Minibinder design against the SUKH-4 immunity protein from Micromonospora

Target sequence: MSSLTKLDGWESLSPGLREQLASVDLPELLRLDEYDLFLLGPDLILRDGMLRFGYATDGLGGEFCLDLDTGAVLVIDETTAPTFVNSSLELFARSLHLVAGLAPAISGGDPDRWEDAKNEIRRVIEEWDAPAMIEENYWEFLSWEFAAGNYADQSDL

Starting binder: MVSEERIELLLELLRENLPGYEIIDAEAEGEKLAVYLEEEGDLFLIRFYVAKNGRIAFGVISRNNPEKAREIKAKLYDVRKKFKALN

The predicted pose of the binder on its target:
């Protein structure tokens, strides 16, 4: 399933970029309990070497962009400097799928399971993409919010 | 390790931004801070992780009052912004 090929703006990308991006498997949504941490689209917007492909209304919030010069994924809030997310779009997709698979633990009512999920997320993402776990980067910060219970279903507490 | 100065700043910001809640205890360990709040017999736990650059991650735990827990969370985004600006 190539999630990007269905977005408005896909046909405006160069053929080479379309070929590069056609196989990336991004989910349409990452939701933990009532919190939306990633939403695909709605449009692809290319500006000044940055390709905006998604956004989040919760967590750090902002727009997810692929930096076409470096290959990195950044999250950008209009009021702050960009925050590093992953070294590549493929690693971002893998990271989203990892977190989605741990949603029952993250959103459940057991703090020990929040801690276990945080440890697994940090271990696996660091192995895949060490820069993503440098302090203050997106996944590193978000892992602490997982451990803190910020995305837990309050009715299960 | 969260410094005493940062702990006191965070507690003061909580008092300013959560009127009507009483801080009944605060426990620090390394970069973690747990703050216990009470309001009209309801107990709330805020779990903080404090980064060196002043960014804070948090979660609010309440067994019996999820609506107020969400209200506390909303105020904590303001607290996060204020804490970061002062650090």
């Amino acid at each position: 399933m190539s999630s990007l090929t269905k977005l408005d703006g896909w046909e405006s990308l160069s053929p080479g970029l379309r070929e590069q991006l056609a196989s990336v498997d991004l989910p349409e949504l990452l939701r933990l309990d009532e919190y939306d941490l990633f939403l695909l689209g709605p449009d692809l917007i290319l500006r000044d070497g940055m390709l905006r492909f998604g956004y989040a209304t919760d967590g750090l919030g902002g727009e997810f962009c692929l930096d076409l010069d470096t290959g990195a994924v950044l999250v950008i809030d209009e009021t702050t400097a960009p925050t590093f997310v992953n070294s590549s779009l493929e690693l971002f997709a893998r990271s989203l799928h990892l977190v989605a698979g741990l949603a029952p633990a993250i959103s459940g009512g057991d703090p020990d399971r929040w801690e276990d999920a945080k440890n697994e997320i940090r271990r696996v993402i660091e192995e895949w993409d060490a820069p993503a776990m440098i302090e203050e980067n997106y996944w590193e910060f978000l892992s602490w919010e997982f451990a803190a219970g910020n995305y837990a279903d309050q009715s299960d507490l | 390790m969260v410094s005493e100065e940062r702990i006191e700043l965070l507690l003061e910001l909580l008092r300013e931004n959560l009127p009507g809640y009483e801080i009944i205890d605060a426990e620090a360990e390394g970069e973690k801070l747990a703050v216990y709040l009470e309001e009209e017999g309801d107990l709330f736990l805020i779990r903080f992780y404090v980064a060196k650059n002043g960014r804070i991650a948090f979660g609010v735990i309440s067994r019996n009052n999820p609506e107020k827990a969400r209200e506390i969370k909303a105020k904590l985004y303001d607290v996060r912004k204020k804490f970061k600006a002062l650090n």

Nothing was measured in a lab, so every structure and outcome below is a computed prediction.

Mutant 1. Following R80->Y, the complex showed impaired predicted binding, and the edit was dropped. In the binder's second helix, R80 had rested against target F141 and formed a salt bridge with target E145. Tyrosine kept the F141 contact but lacked the charge for the bridge. That loss may have contributed, though the ring could also have fitted poorly within the binder.

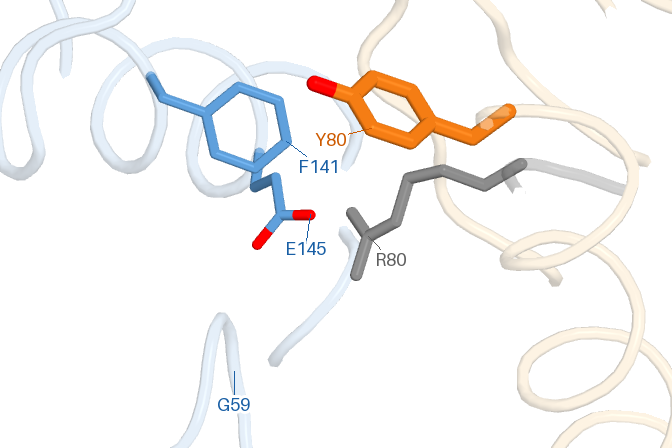
R80->Y near target G59, F141 and E145, with the old side chain in gray, the new one in orange and target residues in blue. Only one of the repeated predictions is pictured each time, with dashes for its possible hydrogen bonds; the text follows the consensus of the predictions, so the two can differ.

Mutant 2. Relative to the starting design, K32->L with K52->E made the predicted interaction stronger, and both were carried forward. On binder strand 2, K32 had only grazed target E115, whereas leucine lay against target W144, a good partner for a nonpolar side chain. In a binder loop, E52 kept the backbone hydrogen bond to target E135 and added close contact with it, despite their like charges. Neither edit could be credited alone.

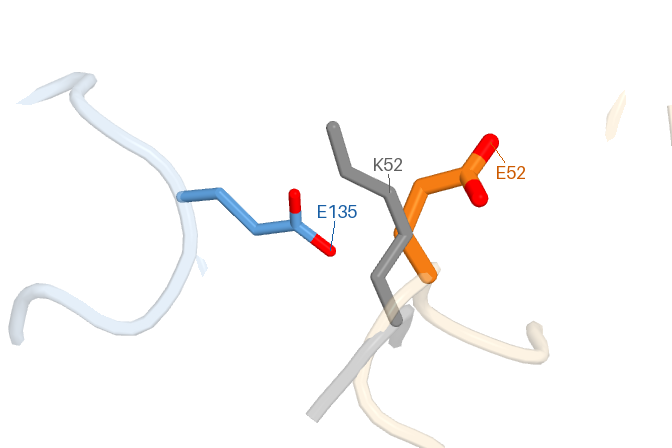
K52->E with target E135.

Mutant 3. What I56->N did to predicted binding, relative to the best design so far, was reduce it sharply, and it was discarded. I56, on binder strand 4, had made only glancing contact with target F141, yet the mutant could not be placed on the target with confidence. The isoleucine probably supported the binder's own fold, a job that a polar amide would do poorly.

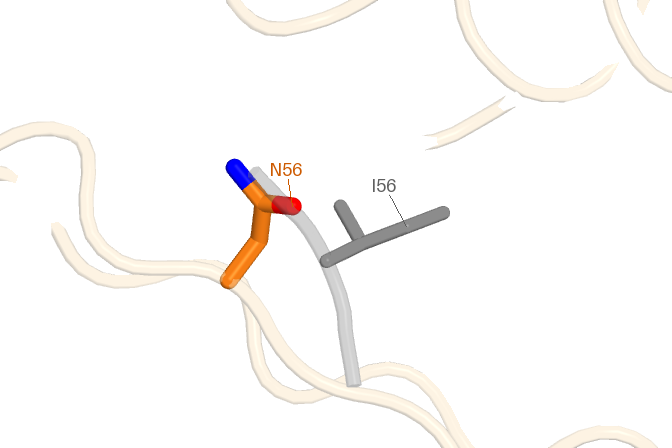
I56->N, with no target residue close enough to be drawn.

Mutant 4. After L32->V, modelled binding was weaker, so leucine stayed. Binder L32 had leaned on target W144, while valine made no consistent contact with the target. Both are hydrophobic, which suggested that this position also needed enough length to reach the tryptophan ring.

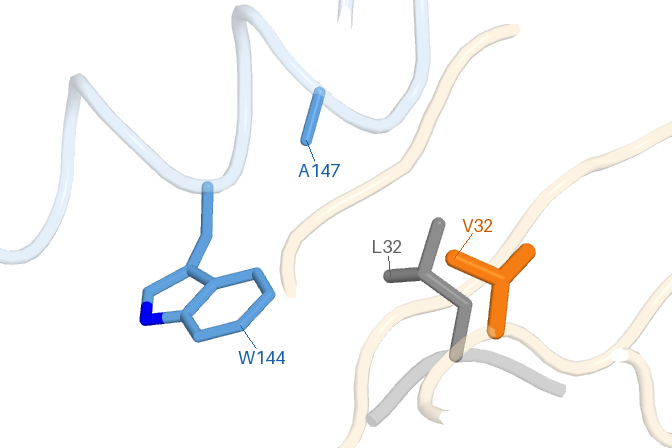
L32->V with target W144 and A147.

Mutant 5. Against the best design so far, F58->Y made the predicted interaction neither stronger nor weaker, and it was not kept. Either ring on binder strand 4 merely brushed target A148 and N150, and the added hydroxyl found no partner on the target. Binder S62 gained a backbone hydrogen bond to target Q154, without evident benefit.

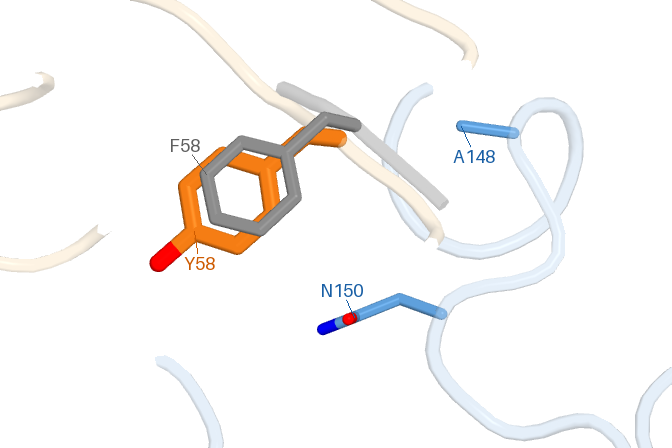
F58->Y with target A148 and N150.

Mutant 6. The effect of K73->H was to improve predicted binding, and it was carried forward. From the binder's second helix, lysine had hydrogen-bonded to target Y35 and N150 and lain against N150. Histidine kept the bonds to Y35 and the N150 backbone, gave up the other N150 contacts, and settled against Y35. A compact polar ring may have suited the tyrosine better than a flexible chain, since it could both bond and pack.

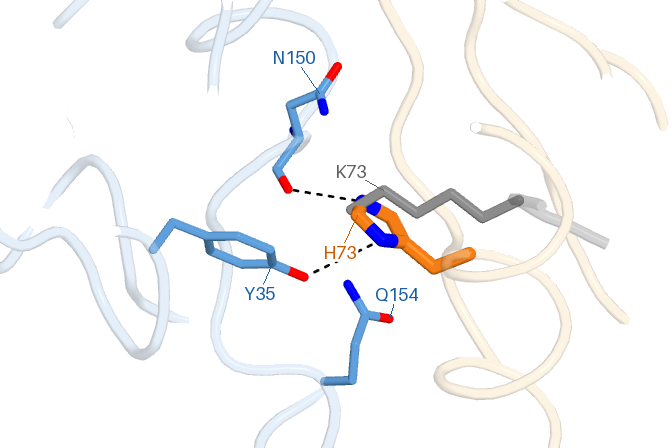
K73->H with target Y35, N150 and Q154.

Mutant 7. Following Y49->F and F58->L together, the complex showed severely impaired predicted binding, and neither was kept. On binder strand 3, position 49 moved from target W144 to A147 and A148, while L58 touched the target only lightly, as F58 had. Binder E31 and L32 also lost W144, though binder I61 gained target Q154. Uncovering the tryptophan was a plausible cause, but this mutant could not apportion it between the edits.

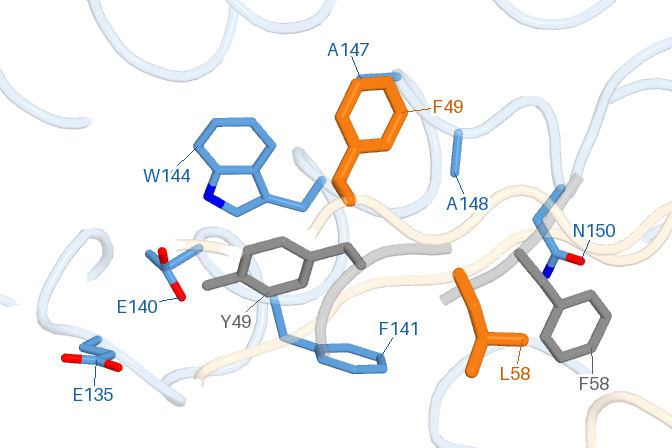
Y49->F and F58->L with target residues including F141, W144, A147, A148 and N150.

Mutant 8. Relative to the best design so far, I24->L made the modelled interaction much weaker, and it was dropped. Neither residue on binder strand 1 held any regular contact with the target, yet the binder shifted. Its E31 and L32 left target W144 and its N53 stopped resting on target E136, while its R55 formed salt bridges with target E135 and E140. Moving the side-chain branch may have altered the binder's internal packing.

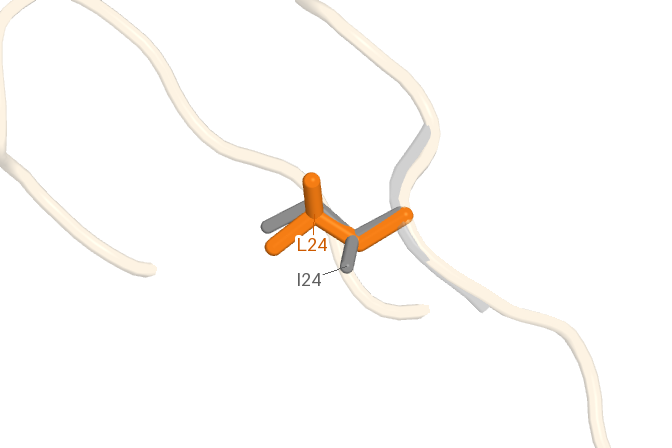
I24->L with the old binder laid onto the new pose and no target residue close enough to be drawn.

Mutant 9. What I61->N did to predicted binding was lower it greatly, so isoleucine was retained. On binder strand 4, I61 had lain against target W114. Asparagine instead hydrogen-bonded to the backbone of target G149 and contacted target Q154 and L157. The binder moved, losing its E31 and L32 contacts with target W144 and its R47 bond to the target A147 backbone. New salt bridges from binder R55 to target E135 and E136 apparently could not replace the hydrophobic anchoring.

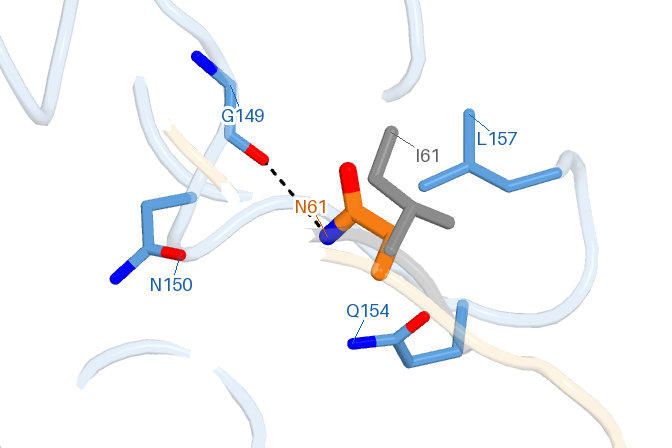
I61->N with target G149, N150, Q154 and L157, the old binder laid onto the new pose.

Mutant 10. With Y49->F alone, predicted binding was badly impaired, and the edit was rejected. Binder F49 still lay against target W144 and added A147 and A148, so the contacts did not explain the loss. The hydroxyl seemed to matter, although it had no clear hydrogen-bond partner on the target. This edit could have sufficed for the drop in mutant 7.

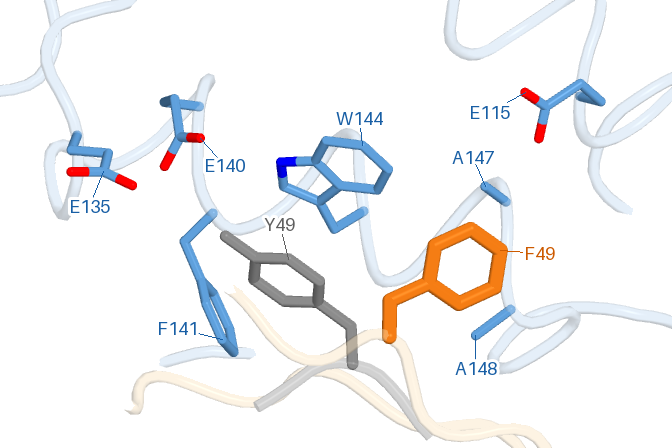
Y49->F with target residues including F141, W144, A147 and A148.

Mutant 11. Compared with the best design so far, I56->K made the predicted interaction far weaker, and it was discarded. The binder's isoleucine had only skimmed target F141, but lysine, like asparagine, left no reliable model of the complex. A charged and a neutral polar residue now agreed, strengthening the inference that position 56 had a hydrophobic, structural role.

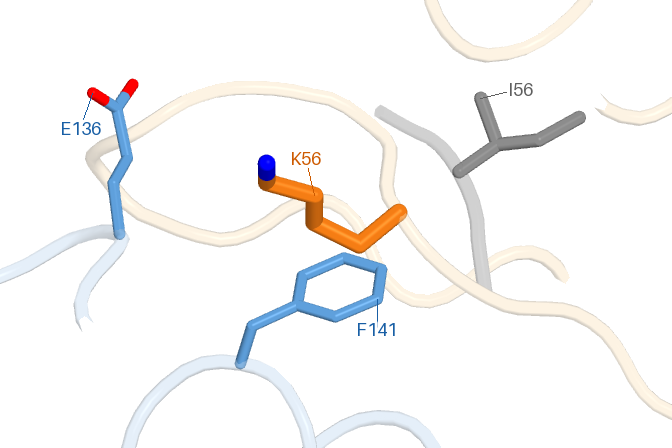
I56->K with target E136 and F141, the mutant laid onto the earlier design's pose.

Mutant 12. What Y77->K did to modelled binding was improve it, and it was carried forward. In the binder's second helix, Y77 had hydrogen-bonded to target N150. Lysine instead formed a salt bridge with target E34 and lay along target Y35. Its charged tip and nonpolar stem probably suited this pairing of an acid and an aromatic ring. The gain came even though binder R80 lost its bridge to target E145.

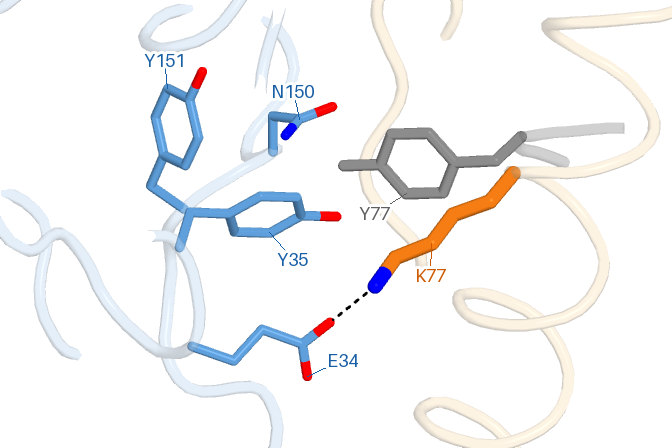
Y77->K with target E34, Y35, N150 and Y151.

Mutant 13. Following V60->E and R63->W, predicted binding fell steeply, and both were dropped. On binder strand 4, V60 had made a backbone hydrogen bond to target Q154, and R63 in the following loop had just reached target L157. The mutant had no trustworthy placement. Glutamate may have disturbed the strand or been repelled by the acidic target, or tryptophan may have been too bulky; the edits were not separated.

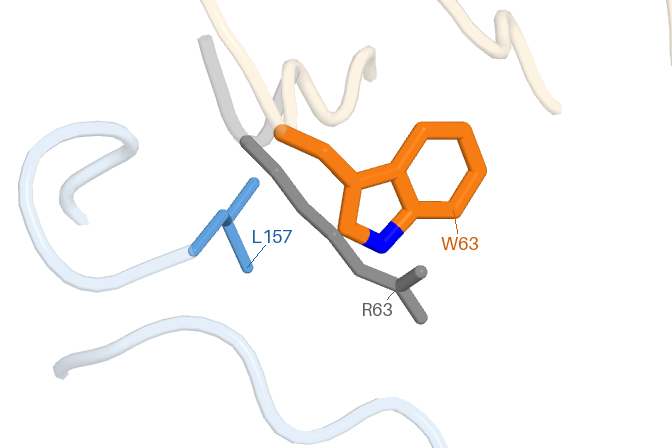
R63->W with target L157, the mutant laid onto the earlier design's pose.

Mutant 14. Relative to the best design so far, N53->H left the predicted interaction about as strong, and it was not adopted. This binder loop position kept its backbone hydrogen bond to target E136 but no longer rested against it. As the binder shifted, its Y49 and A51 left target F141, A51 met target E135 and E136, and the backbone bond of binder E52 moved from E136 to E135. The loop appeared to have comparable ways of meeting these glutamates.

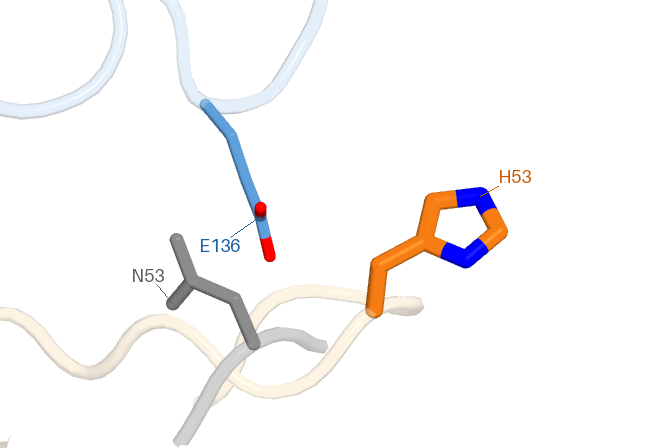
N53->H with target E136.

Mutant 15. The effect of F58->L with R80->V was a large reduction in predicted binding, and neither was kept. Binder F58 had by now been hydrogen-bonding through its backbone to target N150, while binder R80 only grazed target Y35 and N150. The mutant could not be confidently positioned. Leucine may have supported the strand less well than a ring, and valine is a poor helix former, but either edit could have been responsible.

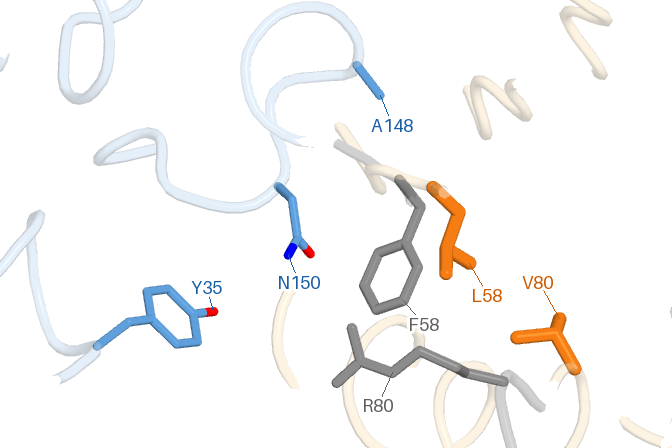
F58->L and R80->V with target Y35, A148 and N150.

Mutant 16. Following R80->Y, now on the design carrying K77, predicted binding was severely impaired, and arginine stayed. Binder R80 had only slight contact with target Y35 and N150, yet tyrosine left the complex without a dependable model. There was no E145 salt bridge to lose this time, so that bridge could not be the whole explanation for mutant 1. Arginine may have mattered for its overall charge or its fit within the binder.

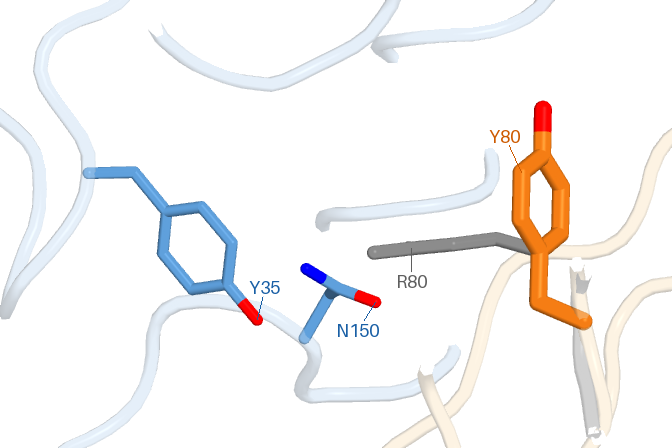
R80->Y with target Y35 and N150, the mutant laid onto the earlier design's pose.

Mutant 17. Against the best design so far, S62->I made the modelled interaction much weaker, and it was dropped. Both residues, in the binder loop after strand 4, sat at the fringe of target Q154 and L157. However, the binder shifted, and its F58 and G59 lost their backbone hydrogen bonds to target N150 and A148. It gained contacts with target W144, L157 and Y35, to no avail. A bulky, branched residue may have distorted the loop and pulled the strand out of alignment.

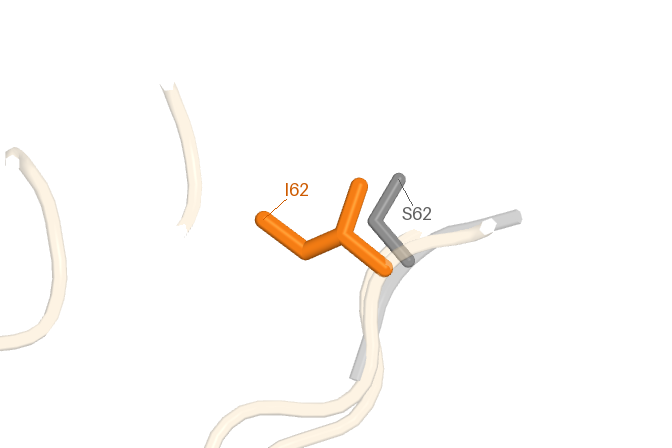
S62->I with the old binder laid onto the new pose and no target residue close enough to be drawn.

Mutant 18. What I56->Y with H73->A did to predicted binding was reduce it sharply, and both were discarded. Binder Y56 grazed target F141 just as isoleucine had. Binder H73 had hydrogen-bonded to target Y35 and rested on N150, and alanine held neither. The binder moved, its E31 and L32 leaving target W144 and its Y49 trading target F141 for A147 and A148. Losing the histidine and crowding position 56 were both plausible causes.

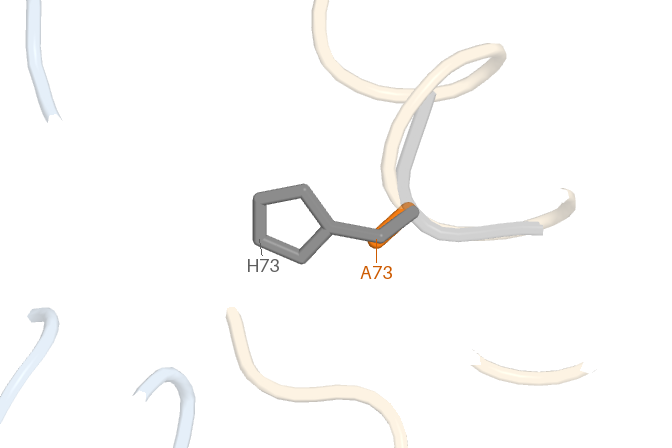
H73->A with the old binder laid onto the new pose and no target residue close enough to be drawn.

The best design overall was mutant 12, carrying K32->L, K52->E, K73->H and Y77->K. Its interface was modelled with confidence, and its predicted binding was far better than that of the starting design.

Final binder: MVSEERIELLLELLRENLPGYEIIDAEAEGELLAVYLEEEGDLFLIRFYVAENGRIAFGVISRNNPEKAREIHAKLKDVRKKFKALN

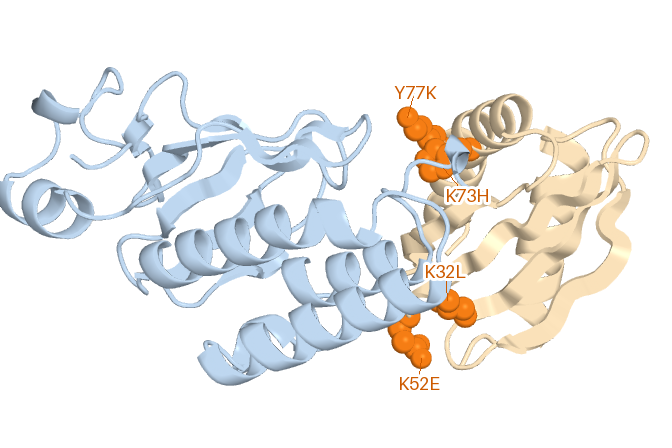
The whole final complex, with the target in pale blue, the binder in pale orange and the side chains that differ from the start as orange spheres.

The predictions favored a binder that covered the target's exposed aromatic residues. Target W144 was met by binder E31, L32 and Y49, and target F141 by binder Y49, A51, R55 and A57. Position 32 did best with a nonpolar side chain of leucine's reach, and position 49 with tyrosine. Hydrophobic I61 of the binder lay against target P111, W114 and L157, while binder R47 contacted target W114 and A148 and bonded to the A147 backbone. Binder residues 58 to 60 added backbone hydrogen bonds to target N150, A148 and Q154, with either phenylalanine or tyrosine tolerated at 58.

On the binder's second helix, the predictions favored a polar ring at 73 for target Y35 and a long, positive side chain at 77 for target E34 and Y35, alongside R70, which paired with target D33 and D153. They disfavored polar replacements for binder I56 and I61, bulk at S62, tyrosine at R80 and even the conservative I24->L, so little target contact did not make a position safe to edit. New salt bridges were not expected to compensate when the binder slid off target W144.